The target is the protein Gp11, possibly represented here by a single domain, and the binder is a nanobody of 125 residues.

Target sequence: MTEADLYPHLAHLAGGQVYPYVAPLLDGRPSVALPWVVFSLISSVSADVMGGQAESSVSVQIDVYAGTVTQARQIRQDAREAIMLLAPGSVSEMQDYIPENRCYRATLEFQVTV

Starting nanobody: QVQLVESGGGSVQAGGSLRLSCAASGRTSGLLVLAWFRQAPGKERENVAVIIRGGSFTYYAESVKGRFTISRDNAKNTVYLQMNSLKPEDTAVYYCAAEPRAVADLTGSSEYRYWGQGTQVTVSS

In silico complex, binder last:
């Protein structure tokens, strides 16, 4: 699984402001208006399965940035629904507030077996 | 928890080179963003360089572009800062920092959860 495999599932989120790993920057700060989404492929682990060749597991993290916690949570829910076809496992969610940027962050993390 | 330990600091003449190391231990899986910051006496802590897990993205402060290189060795859970063509203005305590989630502002020190204790770099003219 690659970034190109995941992006089409997420491309509609946040008005199309969906980026791998980092939002566009100006002087190290985001150059796009809220909301936006960042997705990351954190790890890839191969393990042998009974009777077959290695099964790969990829850990995916989706971070939603928005001006309200309600908007951040809604976009994260939209992301969760959008990736259901990937049969995600080990789903976890958390949220926090980022004072320097005056924005909320809602995070979705899951695993995909390929 | 994650612990970060910097090493490789020291004194060097202007134009010289140093290589800093930051060894991460503990629960290091999932550290997404790793960075070097520095703080000179009487100044605010400032970002020097950032590397994102996944290998290809790096960011450098304008004052160090072309002179400093950030890299990582995932097998050793270690991040490096190669510092070439050092100037007296590079004199500072250098800190390693890490964050498990994507950050909105790569240069914002409050975005990083884990910090090392720092290593002194002194560049004499």
């Amino acid at each position: 699984m690659t970034e190109a495999d995941l992006y089409p599932h997420l491309a509609h989120l946040a008005g199309g402001q969906v980026y791998p790993y980092v939002a566009p920057l100006l002087d190290g700060r985001p150059s796009v208006a809220l909301p936006w989404v960042v997705f990351s492929l954190i790890s890839s682990v191969s393990a042998d399965v009974m009777g077959g060749q290695a099964e790969s597991s990829v850990s995916v993290q989706i971070d939603v940035y928005a001006g309200t916690v309600t908007q951040a949570r809604q976009i994260r829910q939209d992301a969760r629904e959008a990736i259901m076809l990937l049969a995600p496992g080990s789903v976890s969610e958390m949220q926090d507030y980022i004072p320097e940027n005056r924005c909320y962050r809602a995070t979705l993390e899951f695993q995909v077996t390929v | 928890q994650v612990q970060l330990v910097e090493s490789g600091g020291g004194s060097v003449q202007a134009g010289g080179s140093l290589r800093l190391s930051c060894a991460a231990s503990g629960r290091t899986s999932g550290l997404l963003v790793l960075a070097w910051f520095r703080q000179a006496p009487g100044k605010e802590r400032e970002n020097v360089a950032v590397i994102i897990r996944g290998g290809s993205f790096t960011y450098y402060a304008e004052s160090v572009k072309g002179r400093f290189t950030i890299s990582r060795d995932n097998a050793k859970n270690t991040v490096y800062l190669q510092m070439n063509s050092l100037k007296p203005e590079d004199t500072a305590v250098y800190y390693c920092a890490a964050e498990p989630r994507a950050v909105a502002d790569l240069t914002g020190s409050s975005e990083y959860r884990y910090w090392g204790q720092g290593t002194q770099v002194t560049v004499s003219s």

Numbering runs sequentially along each chain and follows no antibody scheme. The structures and binding changes described here are computational predictions, not experimental observations.

The site on Gp11 spans a set of strands that carries V38, S40, Q61, D63, Y65, M94, D96, R105 and T107. It also takes in a stretch, mostly loop, from Y21 to P30, and the helical residues E100 and N101. The nanobody approaches with all three binding loops, CDR1, CDR2 and CDR3. Each mutant is built from the current lead, the best design up to that point, and is compared with it.

## Mutant 1: L106V

With L106V, the predicted interface is about as good as that of the starting design. The CDR3 leucine rests on target L25, and its main chain hydrogen-bonds to that of target G28. Valine preserves both contacts and also lies against G28, which suggests that the shorter hydrophobic side chain is enough. The edit is not kept.

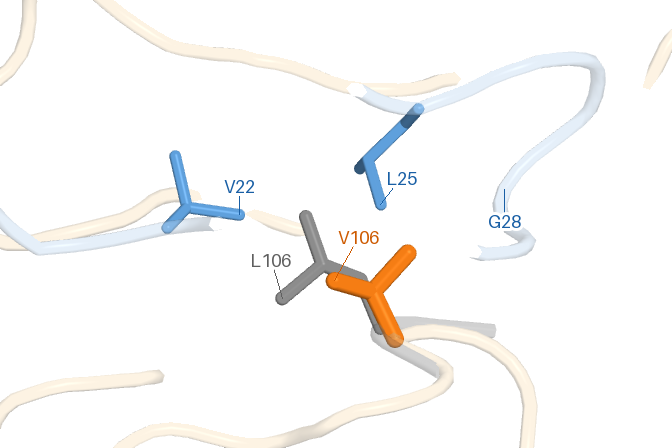
L106V near target V22, L25 and G28, with the old side chain in gray, the new one in orange and target residues in blue. Throughout, dashed lines are the polar contacts of just the one model drawn; the discussion ignores those that don't recur across predictions.

## Mutant 2: A102Y

The A102Y edit compromises predicted affinity. In CDR3, A102 fits against target V38 and D63, while its backbone hydrogen-bonds to target D63, Y65 and R105. The tyrosine mutant cannot be placed reliably, probably because a ring has no room where the main chain comes so close. The starting design remains the current lead.

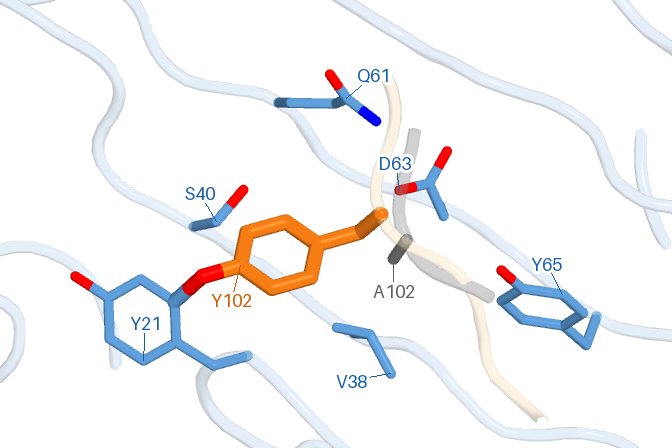
A102Y with target V38, D63 and Y65.

## Mutant 3: L32S, F57L, T107N, E111Y

If L32S, F57L, T107N and E111Y are made, binding is predicted to be poorer. In the current lead, L32 of CDR1 touches target S40, and F57 of CDR2 covers target V22 and L25. In CDR3, T107 meets target G28 and E111 hydrogen-bonds to target N101. The mutant has no dependable binding mode and is dropped, with no single edit identifiable as the cause.

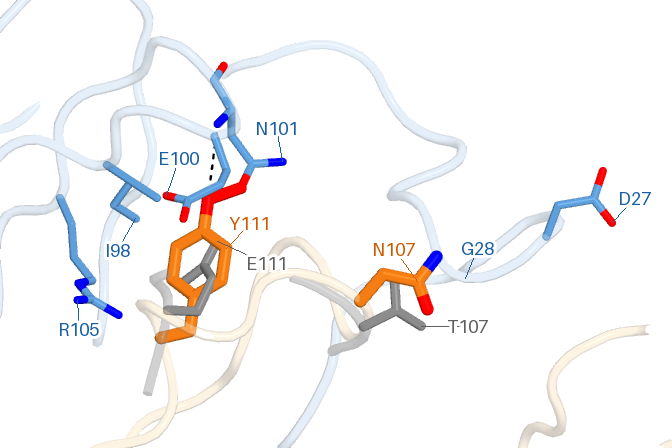
E111Y and T107N with target G28, E100 and N101.

## Mutant 4: E111T

The modelled interface with E111T is worse than that of the current lead. Threonine is polar, but it may be too short to reach target N101 as the CDR3 glutamate does. The mutant's position is too uncertain to confirm this, and the edit is discarded.

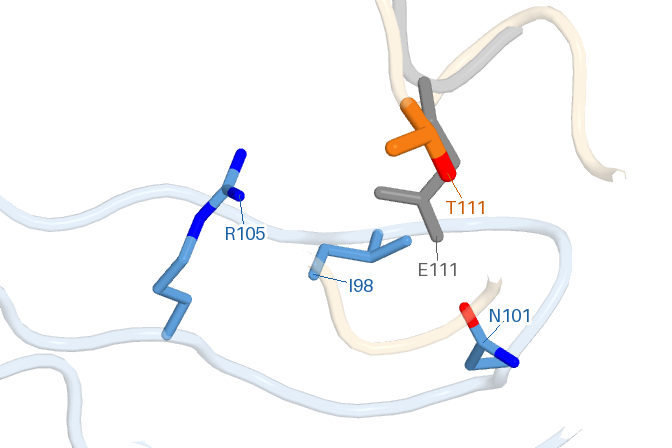
E111T with target I98, N101 and R105.

## Mutant 5: F57M, R101S, A102G, A104G

Together, F57M, R101S, A102G and A104G reduce predicted affinity. Binder R101 forms a salt bridge with target D96, and A104 rests on target Y65. The edits shrink both, remove the methyl group at 102 and replace the ring at 57. No convincing complex emerges, perhaps because contact surface is lost while the glycines loosen CDR3. None is retained.

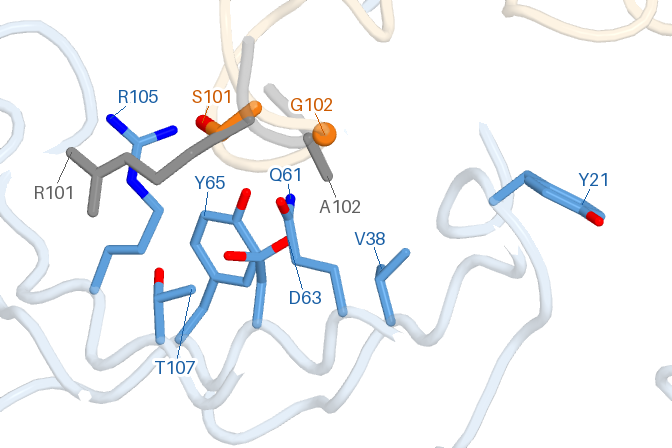
R101S and A102G, overlaid on the current lead's pose, with target V38, D63, R105 and T107.

## Mutant 6: R53W, G54N, D105A, E111Q

With R53W, G54N, D105A and E111Q, binding is expected to improve. In CDR2, W53 lies on target I42, which the arginine only grazes, and N54 adds a hydrogen bond to target Y21. In CDR3, A105 gives up the aspartate's salt bridge to target R29 but also removes a negative charge near target E100. Q111 hydrogen-bonds to target E100 as well as N101, since an amide can donate where a carboxylate cannot.

Binder A102 loses its backbone bond to target D63. Better packing and less repulsion plausibly outweigh the losses, though the credit cannot be divided. This mutant becomes the current lead.

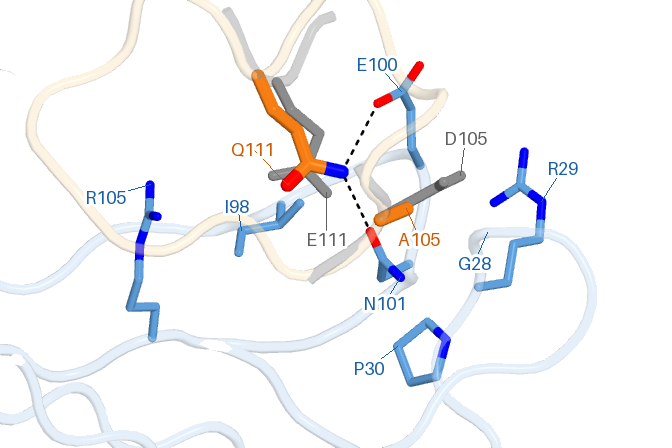
D105A and E111Q with target R29, E100 and N101.

## Mutant 7: R101L

R101L gives a predicted interface far worse than that of the current lead. The CDR3 arginine lies along target Q61, M94 and R105, pairs with target D96 and hydrogen-bonds to target T107. Leucine offers only nonpolar contact, and no stable placement is found. The arginine's reach and polar tip appear to be worth more than any repulsion from target R105, so it stays.

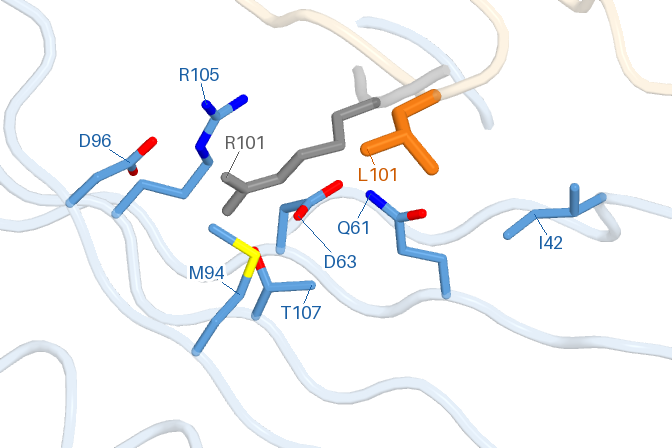
R101L with target M94, D96, R105 and T107.

## Mutant 8: A102S

The A102S edit boosts predicted affinity. Serine keeps alanine's contact with target V38, and its hydroxyl adds hydrogen bonds to target D63 and Y65. The backbone bond to D63 returns, and binder E99 gains a salt bridge to target R105. A small polar group seems to satisfy partners in a space too tight for tyrosine. The edit is carried forward.

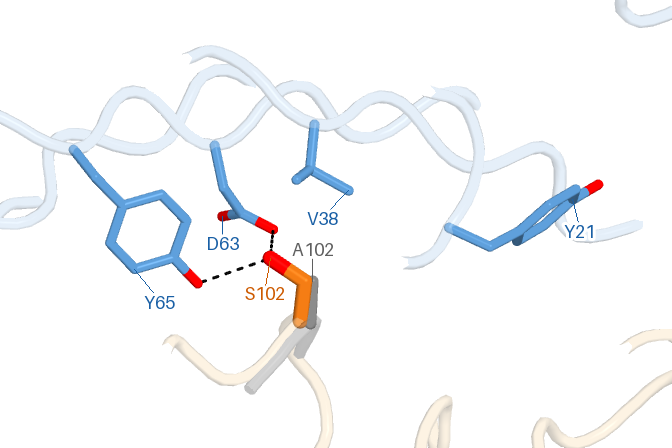
A102S with target V38, D63 and Y65.

## Mutant 9: Y59H, E99D, S102G, A104K

If Y59H, E99D, S102G and A104K are made, predicted binding is much poorer. The edits alter the CDR2 ring lying on target D27 and G28, shorten the acid paired with target R105, remove the serine hydroxyl and put a long cation beside target Y65. Any of these could contribute. The mutant's pose is unresolved, and it is set aside.

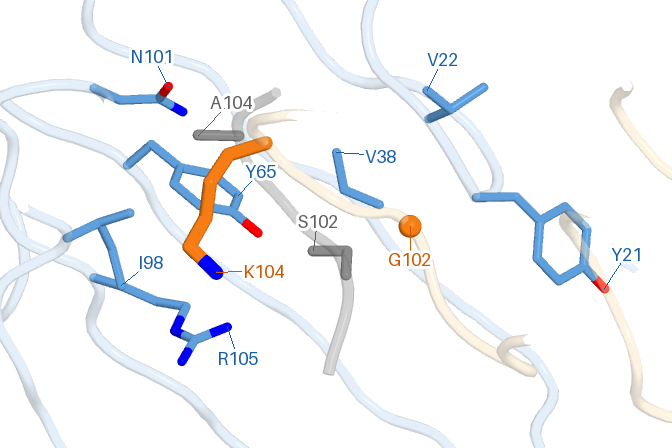
S102G and A104K with target V38, Y65 and N101.

## Mutant 10: I52T, G108Y

With I52T and G108Y, the computed interface falls below that of the current lead. In CDR2, isoleucine touches target Y21 and V22, whereas threonine reaches only Y21. In CDR3, Y108 contacts target R29 and E100 and hydrogen-bonds to R29, where glycine contributes little. However, binder E99 loses its salt bridge, P100 its backbone bond to target Q61, and R101 its packing against the target's T107. These losses may outweigh the gains, and neither edit is kept.

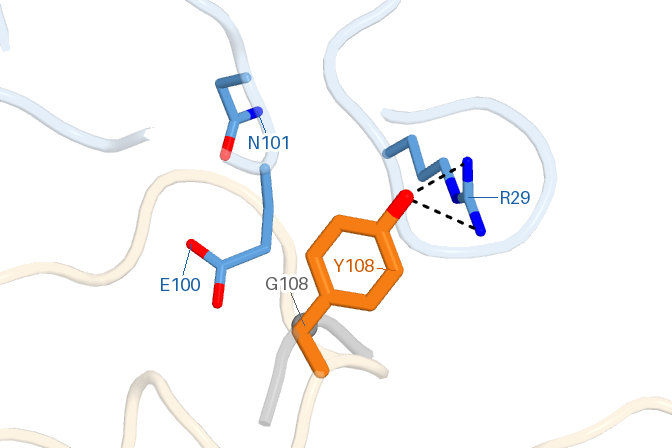
G108Y with target R29, E100 and N101.

## Mutant 11: L106V, R113A

The pair L106V and R113A raises predicted affinity. V106 again touches target L25 and G28, and binder L32 gains contact with target Y21. Neither arginine nor alanine at CDR3 position 113 engages the target steadily, so the contacts explain little. L106V alone is neutral in the starting design, which hints at an indirect effect of R113A without isolating it. Both edits join the current lead.

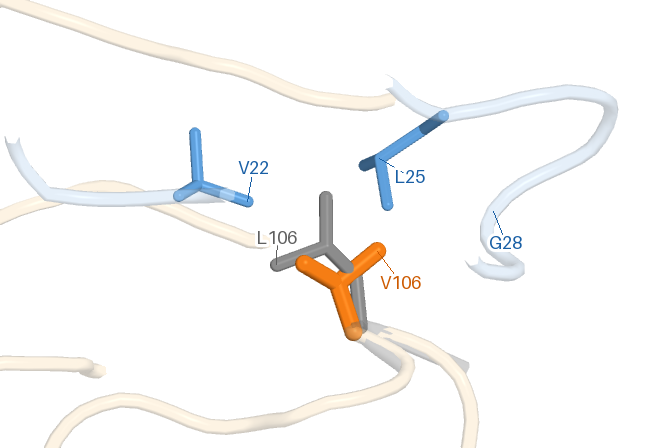
L106V with target V22, L25 and G28.

## Mutant 12: R101M, S109R

With R101M and S109R, binding is expected to be far weaker. The nanobody adopts a different pose, in which M101 lies against target E3 and P20 instead of pairing with D96. In CDR3, S109 only brushes target E100, and R109 finds no lasting partner. Loss of the arginine at 101 is the likelier cause, given R101L. The current lead stands.

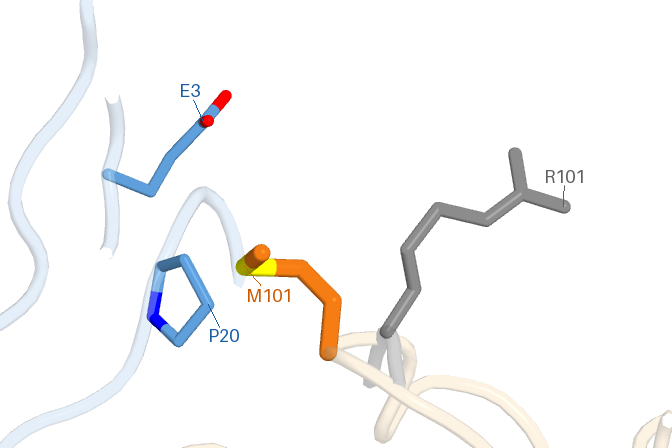
R101M with target E3 and P20, the old binder overlaid on the new pose.

## Mutant 13: I52E, R101G, S102P, S110K

The interface predicted for I52E, R101G, S102P and S110K is much worse than that of the current lead. Besides deleting the arginine side chain, the edits place a charge by target Y21 and replace S110, which hydrogen-bonds to target E100. Proline at 102 has neither a hydroxyl nor a backbone NH. With no reliable pose, these effects cannot be separated, and the mutant is dropped.

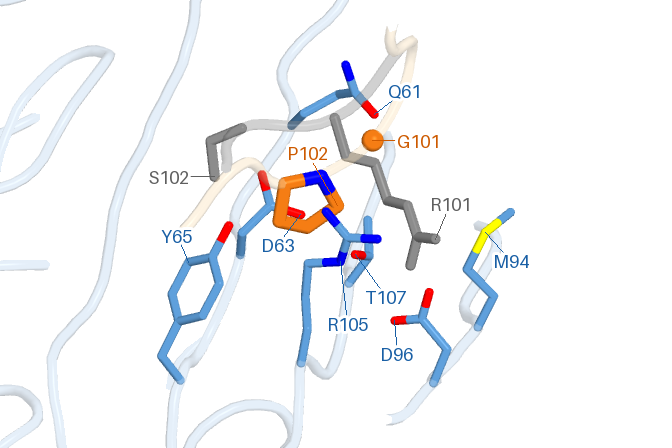
S102P and R101G, overlaid on the current lead's pose, with target D63, Y65 and D96.

## Mutant 14: R101D, A105L

R101D with A105L sharply lowers predicted affinity. Aspartate would face target D96 with a like charge, and nearby target R105 does not appear to compensate. Leucine adds bulk where alanine touches target R29, but its own effect is unknown. The docking is uncertain, and neither edit is retained.

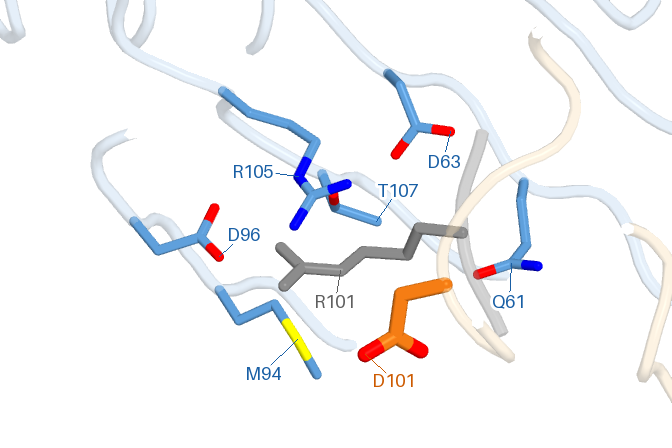
R101D, overlaid on the current lead's pose, with target D96, R105 and T107.

## Mutant 15: A104E

If A104E is made, modelled binding is poorer. Alanine touches target Y65 and N101. Glutamate also reaches target P30, W36 and I98 and hydrogen-bonds to N101, but binder Q111 loses its own bond to N101, and the E99 salt bridge disappears. Burying a charge among largely nonpolar residues probably costs more than the added contact returns. Alanine stays.

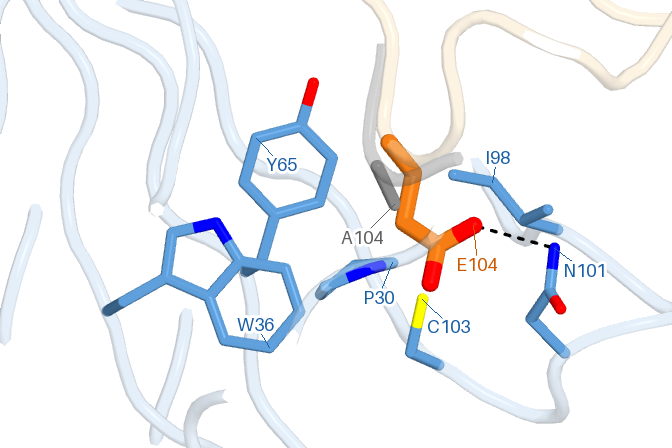
A104E with target P30, W36, Y65, I98 and N101.

## Mutant 16: Y59Q

Y59Q yields a weaker predicted interface than that of the current lead. The tyrosine lies against target D27 and G28, while glutamine only skims these residues and L25. A flat, rigid ring presumably covers this loop better than a flexible amide does, and tyrosine is kept.

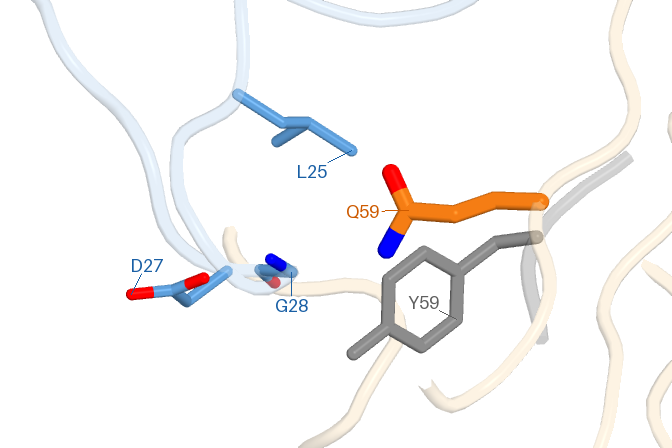
Y59Q with target L25, D27 and G28.

## Mutant 17: Y59N, R101H, S102V, A104V

The combination of Y59N, R101H, S102V and A104V greatly reduces predicted affinity. It removes the ring beside target G28, the arginine paired with target D96 and the hydroxyl bonded to target D63. It also introduces branched side chains near target V38 and Y65. No trustworthy pose remains to show which change matters most, and the mutant is discarded.

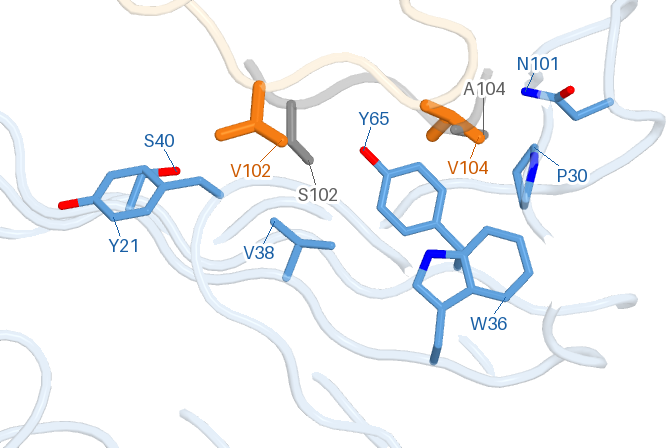
S102V and A104V with target W36, V38 and Y65.

## Mutant 18: V33A, T107G, G108F, S109A

With V33A, T107G, G108F and S109A, binding is predicted to decline. Position 33 in CDR1 makes no steady contact in either form. Binder G107 loses most of threonine's contact with target G28, and A109 no longer brushes target E100. F108 gains contact with target R29 and E100, but binder Q111 leaves target I98. As in the mutant carrying G108Y, the E99 salt bridge and P100 backbone bond are lost, suggesting that a ring at 108 disturbs CDR3. The current lead is unchanged.

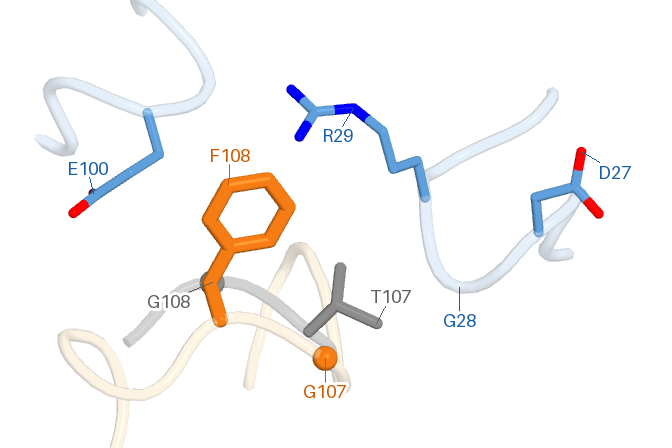
T107G and G108F with target G28, R29 and E100.

## Mutant 19: A105T, S110N

With A105T and S110N, the predicted interface surpasses that of the current lead. T105 keeps alanine's contact with target R29, reaches target E100 and hydrogen-bonds to target N101. N110 gives up serine's bonds to E100, while binder Q111 gains one. The E99 salt bridge is lost, as are the contacts of binder A104 with target N101 and binder T107 with target G28. A neutral hydroxyl at 105 plausibly suits this mixed-charge patch, although neither edit is tested alone. Both are kept.

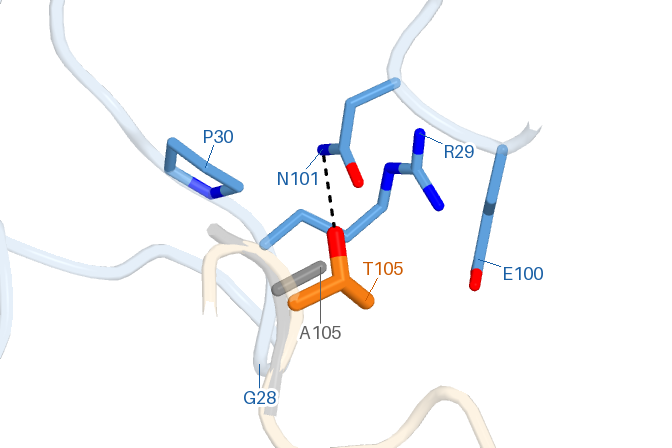
A105T with target R29, E100 and N101.

## What the target asks of a binder

The best design overall is mutant 19, which carries R53W, G54N, A102S, D105T, L106V, S110N, E111Q and R113A. Its complex is modelled with confidence, and its predicted binding is far better than that of the starting nanobody.

Final sequence: QVQLVESGGGSVQAGGSLRLSCAASGRTSGLLVLAWFRQAPGKERENVAVIIWNGSFTYYAESVKGRFTISRDNAKNTVYLQMNSLKPEDTAVYYCAAEPRSVATVTGSNQYAYWGQGTQVTVSS

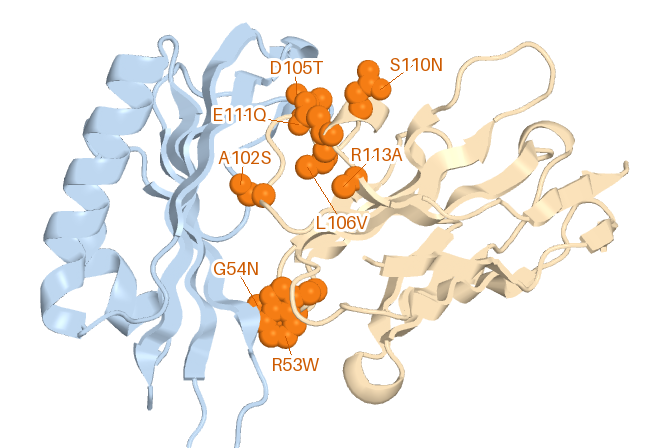
The final complex, with the target in pale blue, the binder in pale orange and side chains that differ from the start as orange spheres.

The predictions favor an interface centered on CDR3. Binder position 101 calls for arginine, reaching target D96, and every mutant that replaces it fares worse. Position 102 suits serine, small enough to sit against target V38 while bonding to D63 and Y65. Alanine at 104 fits beside target Y65, and either valine or leucine at 106 covers target L25. Near target E100 and N101, the favored designs carry neutral hydrogen-bonding groups, T105 and Q111, though the evidence for these comes from combined edits.

In CDR2, the predictions favor tyrosine at 59 against target D27 and G28. The best design also keeps I52 on target Y21 and F57 on target V22 and L25, and adds W53 on target I42 and N54 bonded to Y21.

The changes to avoid are loss of the arginine at 101, bulk at 102, glutamate at 104, glutamine at 59, threonine at 111 and possibly a ring at 108. Extra contacts alone do not ensure better predicted binding: on this target they seem to help when they match the local chemistry and leave the core of the CDR3 interface in place.